The binder covered a largely hydrophobic surface of the Streptomyces recombinase zinc beta ribbon domain-containing protein, formed by several helices and a proline-rich loop, with charged side chains scattered among them.

Target sequence: MPEEQAGKRPEAREPLLDQCAVCGLCGEPCRYAHTAPGEPARYYCRSDCQPAVPAAELEARVGRAVMERLCTPAGLARMAAAEQLLRRLGHELPEPVPRSAAHAVRQWDLVLDEASRRSAVRESLLSVALSPSRDRPEAVRLFYAWRRPPVRLFDLE

Starting minibinder, 89 residues: MEEVLRIIRKYKRLIEKASSDDEIEKIAKEAEKELSGVDFTVTEKSIDELFRKLGINKFWFIYQVKKYFKKKGNSAEVLMVLFVMYAFS

Modelled complex:
């Protein structure tokens, strides 16, 4: 009964796109798995409609798209002004506010922890559909289903 | 909790009416004085409740405030960071 008693996985990283990545051909949620112990994880179509996609590359592409959606120039400018005011008042933020979407993308890997990355995905994305590329069969095309924008004020509200 | 919200909402409205960066800084200093006088214990749970009642659900604001809380632990400073991020949101 080891499989049933191994319901907890303290060493396993929770997949970023669990319940979120779907196969664009069959519509079913993708499975996250390692090919073998020590091998990089992949997202698999449960019905084998397409080749498995390396998880690290997929998660990085999705993270870039999420950060770009969440970080508008107007929003970043307001955040920079808030940071500047806080600094004048003697309060240094633990992480600098990104100055651009490109800086925000770098923060995805270098600064944010797994919980924060998951929160960012959950805030912005309903699903991402994976489809084979017509030009390069081993490449993957991504089709994002975005949640509507947050009802908050750093854009044109 | 309600006193903190009252102060935060009051000073956000004042900042919205301000006409210069110097005026904004003066208003923020007054907000800091009032927030320092409130008997309010900051925890991760009360931070979440504050964001919920203020209508803030943006992960970056929540991330910064919680990380600041973990590093500093000073309730007045955490409330000030939360206030400024809310006022500029």
């Amino acid at each position: 009964m080891p499989e049933e008693q191994a319901g907890k996985r303290p060493e396993a990283r929770e997949p970023l796109l669990d319940q979120c990545a779907v196969c664009g051909l069959c519509g079913e949620p993708c499975r996250y798995a390692h090919t073998a112990p020590g091998e990089p994880a992949r997202y698999y179509c449960r019905s084998d409609c397409q080749p498995a996609v390396p998880a690290a590359e997929l998660e990085a592409r999705v993270g870039r798209a999420v950060m770009e959606r969440l970080c508008t120039p107007a929003g970043l400018a307001r955040m920079a002004a808030a940071e500047q005011l806080l600094r004048r008042l003697g309060h240094e933020l633990p992480e600098p506010v990104p100055r651009s979407a490109a800086h925000a993308v770098r923060q995805w890997d270098l600064v944010l922890d797994e919980a924060s990355r998951r929160s960012a995905v959950r805030e912005s994305l309903l699903s991402v559909a994976l489809s084979p590329s017509r030009d390069r069969p081993e490449a993957v095309r991504l089709f994002y289903a975005w949640r509507r924008p947050p009802v908050r004020l750093f854009d044109l509200e | 909790m309600e006193e903190v919200l009252r102060i935060i909402r009051k000073y956000k409205r004042l900042i919205e009416k301000a006409s210069s960066d110097d005026e904004i800084e003066k208003i923020a200093k007054e907000a800091e004085k009032e927030l320092s006088g409130v008997d309010f214990t900051v925890t991760e749970k009360s931070i979440d409740e504050l964001f919920r009642k203020l209508g803030i659900n943006k992960f970056w604001f929540i991330y910064q405030v919680k990380k600041y809380f973990k590093k500093k632990g000073n309730s007045a400073e955490v409330l000030m960071v939360l206030f400024v991020m809310y006022a500029f949101s």

In the starting design, binder helices 2 and 5 lay against the target helix bearing Ala82, Leu85 and Leu86 and reached the neighbouring His91. Binder helix 4 ran from the target loop around Pro94 to the helix bearing Ala120 and Glu123. All structures and effects came from a computer model's assessment of the predicted interface, not from measurement. Each variant was made from the current lead, initially the starting design, and compared with it.

V84R placed arginine in helix 5, where the binder's Val84 had rested against target Ala82, Leu85 and Leu86. The predicted effect was strongly negative. The variant could not be placed on the target with confidence, probably because a long, charged side chain suited this close-fitting hydrophobic patch poorly.

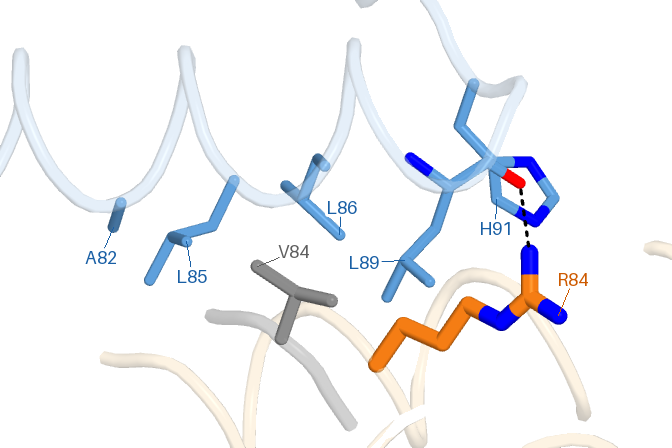
V84R near target Ala82, Leu85 and Leu86, with the old side chain in gray, the new one in orange and target residues in blue. Throughout, dashed lines are the polar contacts of just the one model drawn; the text counts only contacts that most of the models share.

E32N replaced a helix 2 glutamate that had formed a hydrogen bond with target His91. Predicted binding was essentially unchanged, and the substitution was not kept. Asn32 had no lasting target contact, while binder Trp60 took over from Met85 against target Met79 and binder Tyr63 gained a hydrogen bond to the backbone of target Val111. The lost bond appeared either minor or compensated.

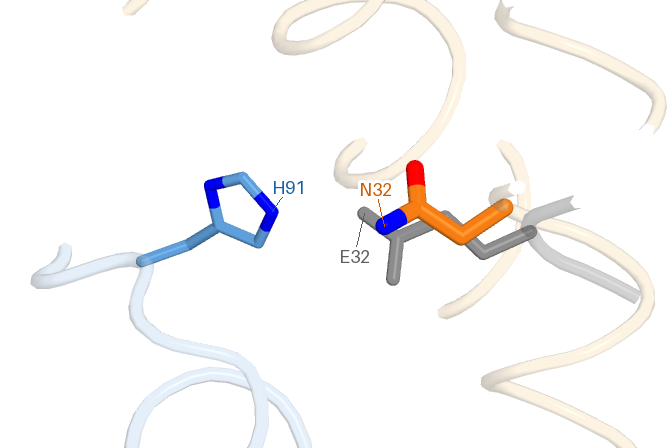
E32N beside target His91.

E32M exchanged the same hydrogen-bonding glutamate for a flexible, nonpolar side chain. This too had a neutral predicted effect. Met32 only grazed target His91, suggesting that a hydrogen bond from this position contributed little.

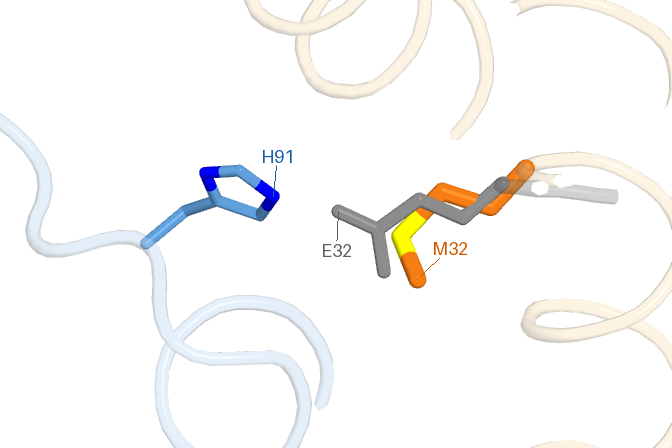
E32M beside target His91.

In helix 4, Y68E removed a tyrosine that had hydrogen-bonded to target His91 and leaned on Pro94. The variant ranked level with the current lead, which stayed in place. Glu68 made only marginal contact with target Glu92 and Pro94, so neither the ring nor its hydrogen bond seemed essential.

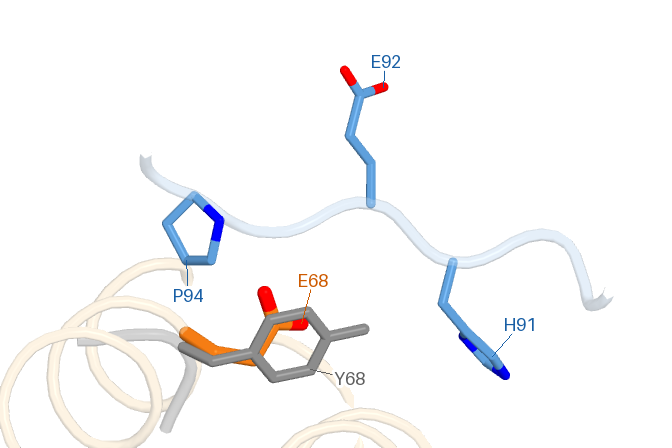
Y68E with target His91, Glu92 and Pro94.

E77D shortened a helix 5 side chain that had lain against target His91. No appreciable change in binding was predicted. Asp77 still reached that histidine, and binder Val81 now touched it as well. With charge and contact both preserved, the shorter acid was apparently an equivalent fit.

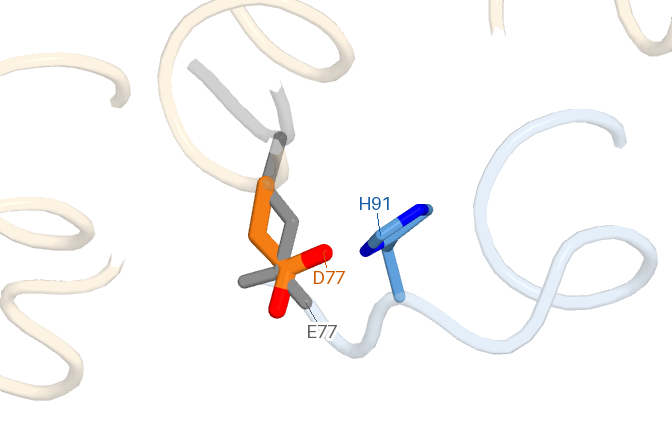
E77D next to target His91.

F88W enlarged the helix 5 aromatic residue that had covered target Ala81, Ala82 and Leu85. The predicted effect was negligible, and phenylalanine stayed. Trp88 covered the same residues, suggesting room for either ring. Elsewhere, binder Glu25 lost contact with target Leu85, and binder Trp60 replaced Met85 against target Met79.

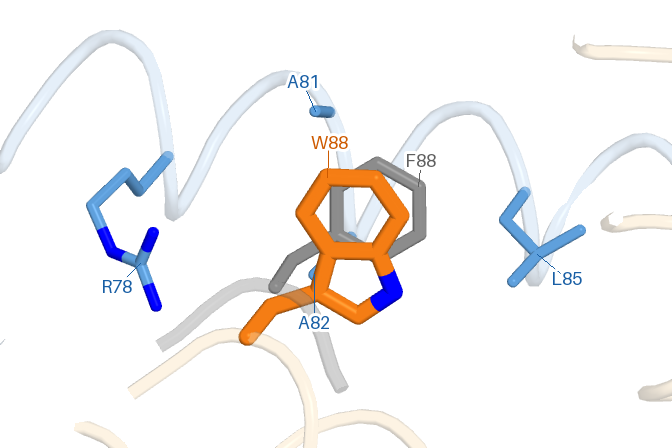
F88W with target Arg78, Ala81, Ala82 and Leu85.

V84Y put an aromatic ring in place of the binder valine seated among target Ala82, Leu85 and Leu86. The substitution was predicted to weaken binding. Tyr84 lay against target Leu86 and Leu89 instead, and the binder lost contacts from Ala28 to target Leu85, Val81 to target Leu86, and Glu32 to target His91. Like arginine, tyrosine was probably too large for the space that valine filled.

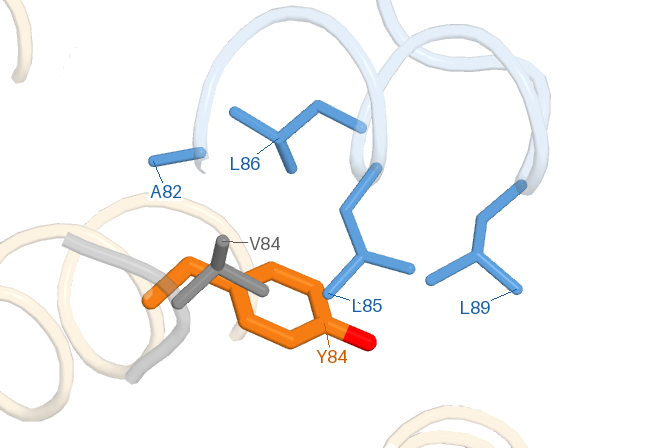
V84Y with target Ala82, Leu85, Leu86 and Leu89.

F61G removed the side chain of binder Phe61 in helix 4, which had touched target Met79. The predicted effect was positive, and this variant became the current lead. Gly61 made no persistent target contact. Binder Trp60 now met target Met79, while binder Met85 left it and binder Phe59 left target Met67. Removing the ring may have let the neighbouring tryptophan settle better, although its new contact had also appeared in neutral variants and could not alone explain the gain.

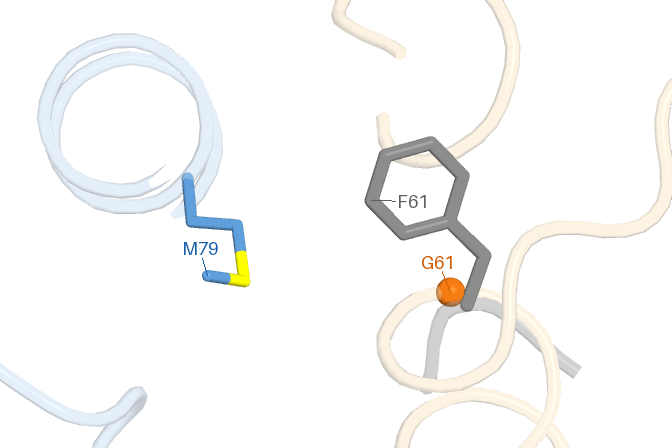
F61G beside target Met79.

On the F61G background, A28Q lengthened a helix 2 alanine that had sat against target Leu85 in the starting design. Weaker binding was predicted. Gln28 still touched that leucine, but binder Glu25 and Lys29 lost their packing against target Leu85 and Leu89, respectively, and the backbone of binder Phe59 lost its hydrogen bond to target Glu123. Although binder Val81 gained contact with target His91, the larger, polar side chain seemed to disturb a close fit between the helices.

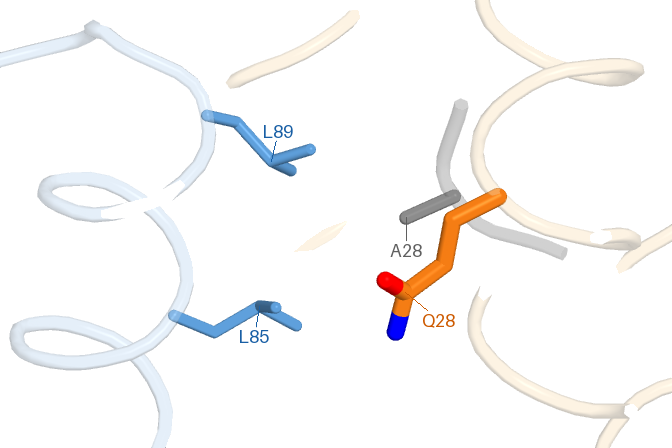
A28Q with target Leu85 and Leu89.

F59R introduced a charge in helix 4, where binder Phe59 had nestled among target Leu70, Leu112, Ser116, Ser119 and Ala120, its backbone hydrogen-bonded to Glu123. The change was predicted to weaken binding greatly. Arg59 merely brushed target Ser119, Glu123 and Arg152. The site appeared to need a nonpolar ring, and the nearby acid evidently offered arginine little compensation.

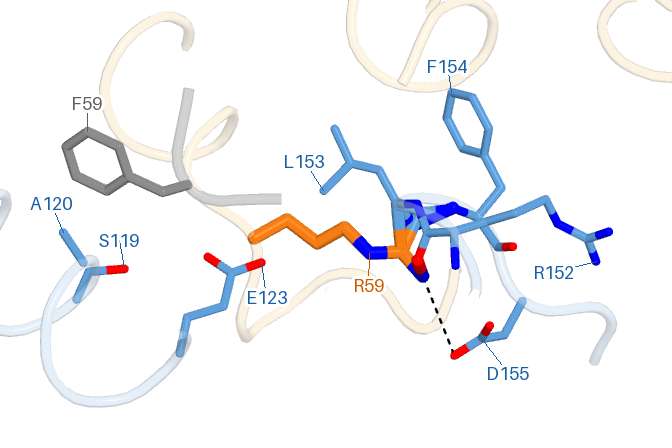
F59R with target Ser119, Ala120, Glu123 and the stretch from Arg152 to Asp155.

V84Y was then made in the lead carrying Gly61, where binder Val84 still contacted target Ala82, Leu85 and Leu86. Again the predicted effect was negative. Tyr84 shifted to target Leu86 and Leu89, binder Ala28 left target Leu85, and hydrogen bonds to target His91 and Arg78 were lost, although binder Asn57 gained contact with target Glu123. The same result on both backgrounds supported a size limit at position 84.

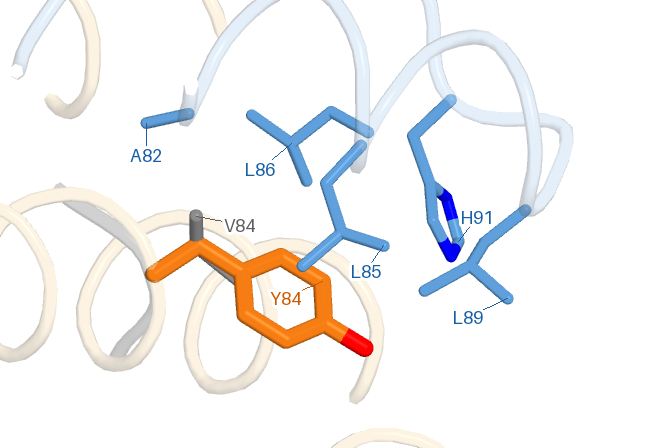
V84Y with target Ala82, Leu85, Leu86, Leu89 and His91.

F59G deleted the binder ring that had occupied the site lined by target Leu70, Leu112 and Ala120. Predicted binding weakened, though less severely than with arginine. Gly59 held no stable contact with the target. Leaving this site empty was presumably less costly than presenting a charge to it.

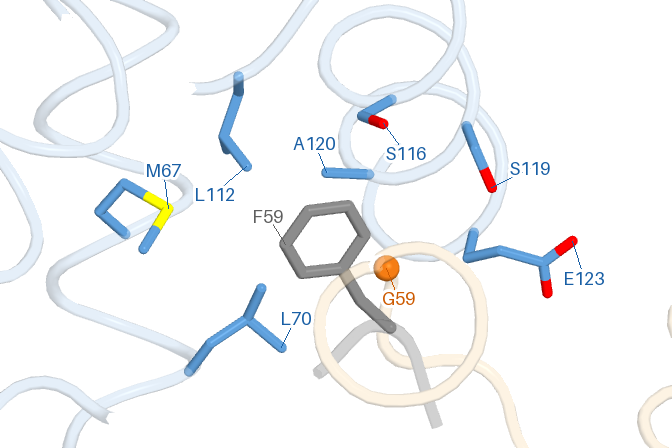
F59G with target Met67, Leu70, Leu112, Ser116, Ser119, Ala120 and Glu123.

I62K replaced a helix 4 isoleucine that had no consistent contact with the target. It was predicted to strengthen binding and joined F61G in the current lead. Lys62 had no consistent contact in this model either, so direct contacts did not explain the gain. A positive charge near acidic target residues, or the removal of an exposed hydrophobic group, may have helped.

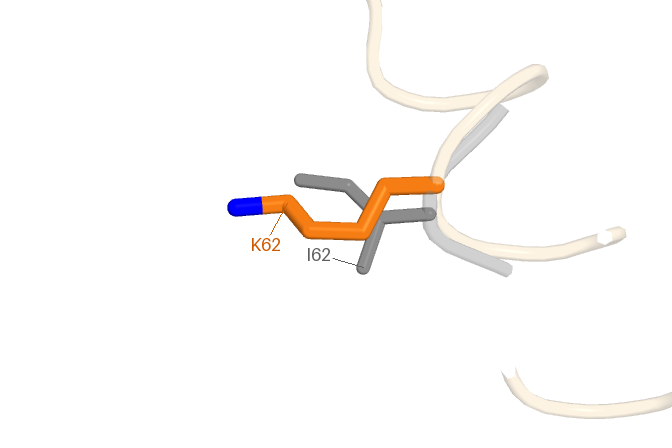
I62K, with no target residue close enough to be drawn.

I24K made the same exchange in helix 2, where binder Ile24 had only skimmed target Leu85. The predicted effect was neutral, and isoleucine was retained. Lys24 did not engage the target, and binder Asn57 and Tyr68 lost packing against target Pro150 and His91, respectively. The position was probably too peripheral to matter much.

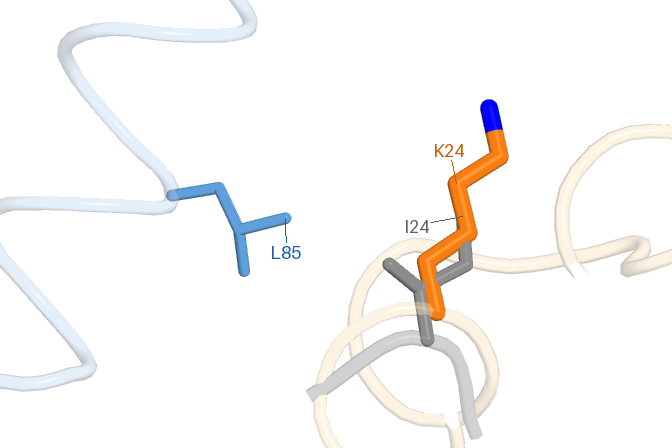
I24K near target Leu85.

F88W was next made in the F61G/I62K lead, where binder Phe88 covered target Ala81, Ala82 and Leu85 and its backbone hydrogen-bonded to Arg78. Predicted binding again stayed about the same. Trp88 kept these interactions and added packing against target Arg78, while binder Glu25 lost its contact with target Leu85. The larger ring seemed to trade one contact for another, and it was not adopted.

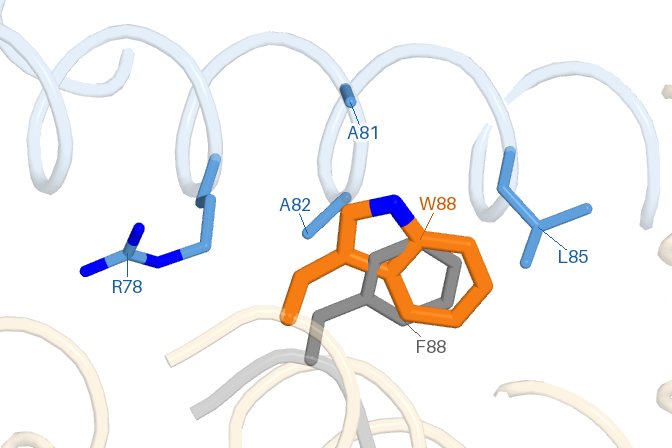
F88W alongside target Arg78, Ala81, Ala82 and Leu85.

Q64Y altered a helix 4 glutamine that had touched target Leu93 and Val97 and hydrogen-bonded to the backbone of Glu95. The predicted effect was positive, making F61G/I62K/Q64Y the current lead. Tyr64 lay along target Leu93, Glu95, Pro96, Val97 and Pro98, with hydrogen bonds to the Pro96 backbone and to Gln107. Binder Glu32 also gained packing against target His91. Tyrosine probably suited this loop because its flat ring could rest on proline and aliphatic surfaces while its hydroxyl reached polar partners.

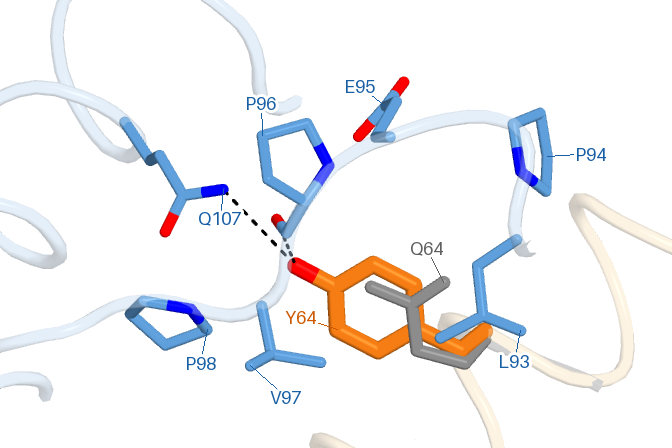
Q64Y with the target loop from Leu93 to Pro98 and target Gln107.

F59I substituted a branched aliphatic side chain for binder Phe59, which in this lead contacted target Leu70, Ser116, Ser119 and Ala120 and kept its backbone bond to Glu123. Binding was predicted to weaken sharply. Ile59 reached only target Leu112 and Ala120, and the backbone bond disappeared. Other contacts rearranged, with binder Trp60 leaving target Leu70 and binder Tyr63 moving from target Ser116 to Val111. Hydrophobicity alone thus seemed insufficient, and the ring's reach and flat shape probably mattered. Why isoleucine cost more than glycine had was unclear from the contacts.

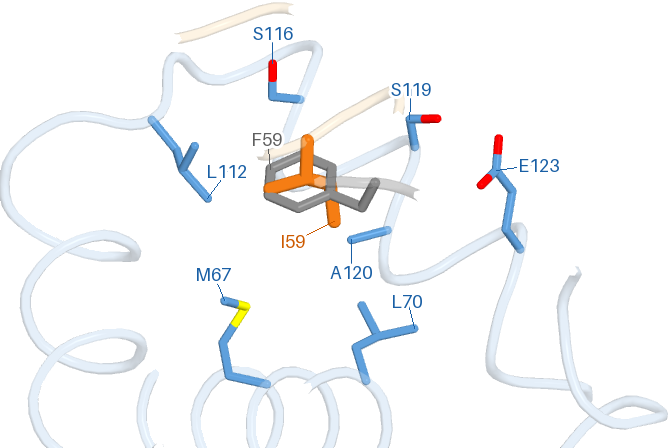
F59I with target Met67, Leu70, Leu112, Ser116, Ser119, Ala120 and Glu123.

K58N removed the charge from a binder loop residue just before helix 4 that had made glancing contact with target Glu123. Little predicted change followed, and the current lead was kept. Asn58 had no regular partner on the target. A few other contacts shifted, including loss of the hydrogen bond from binder Tyr68 to target His91, consistent with minor roles for both that bond and the lysine.

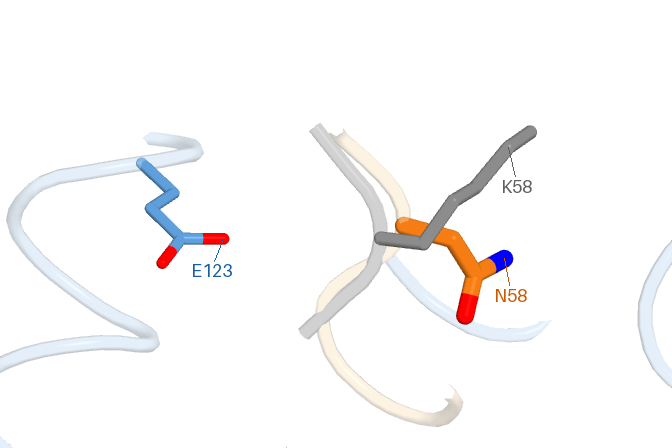
K58N near target Glu123.

The best design overall was F61G/I62K/Q64Y, which ranked far above the starting design and had a confidently predicted interface. In its model, binder Lys62 formed a salt bridge with target Glu123, a possible reason for the benefit of I62K that was not evident when the lysine was introduced. Binder Trp60 sat among target Met67, Leu70, Cys71, Met79, Pro98, Ala104 and Gln107.

Final sequence: MEEVLRIIRKYKRLIEKASSDDEIEKIAKEAEKELSGVDFTVTEKSIDELFRKLGINKFWGKYYVKKYFKKKGNSAEVLMVLFVMYAFS

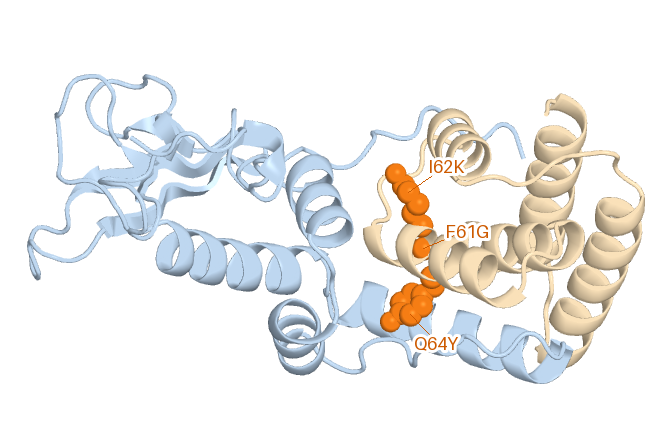
The whole final complex, with the target in pale blue, the binder in pale orange and the side chains that differ from the start as orange spheres.

Taken together, the predictions favored a binder anchored by aromatic residues on helix 4: phenylalanine at position 59 in the site around target Leu70 and Ala120, and tyrosine at 64 along the proline-rich loop. Binder Trp60 was extensively engaged between them, although it was never varied. Glycine was preferred to phenylalanine at 61, and lysine to isoleucine at 62, near target Glu123. Against the target helix bearing Leu85, the models favored small nonpolar side chains, valine at 84 and alanine at 28, and accepted either phenylalanine or tryptophan at 88. Binder positions 32, 68 and 77 around target His91 tolerated the individual substitutions tried, as did the peripheral positions 24 and 58. The changes to avoid, by these predictions, were loss of the aromatic ring at 59 and larger polar or charged side chains at the closely fitted positions 28 and 84.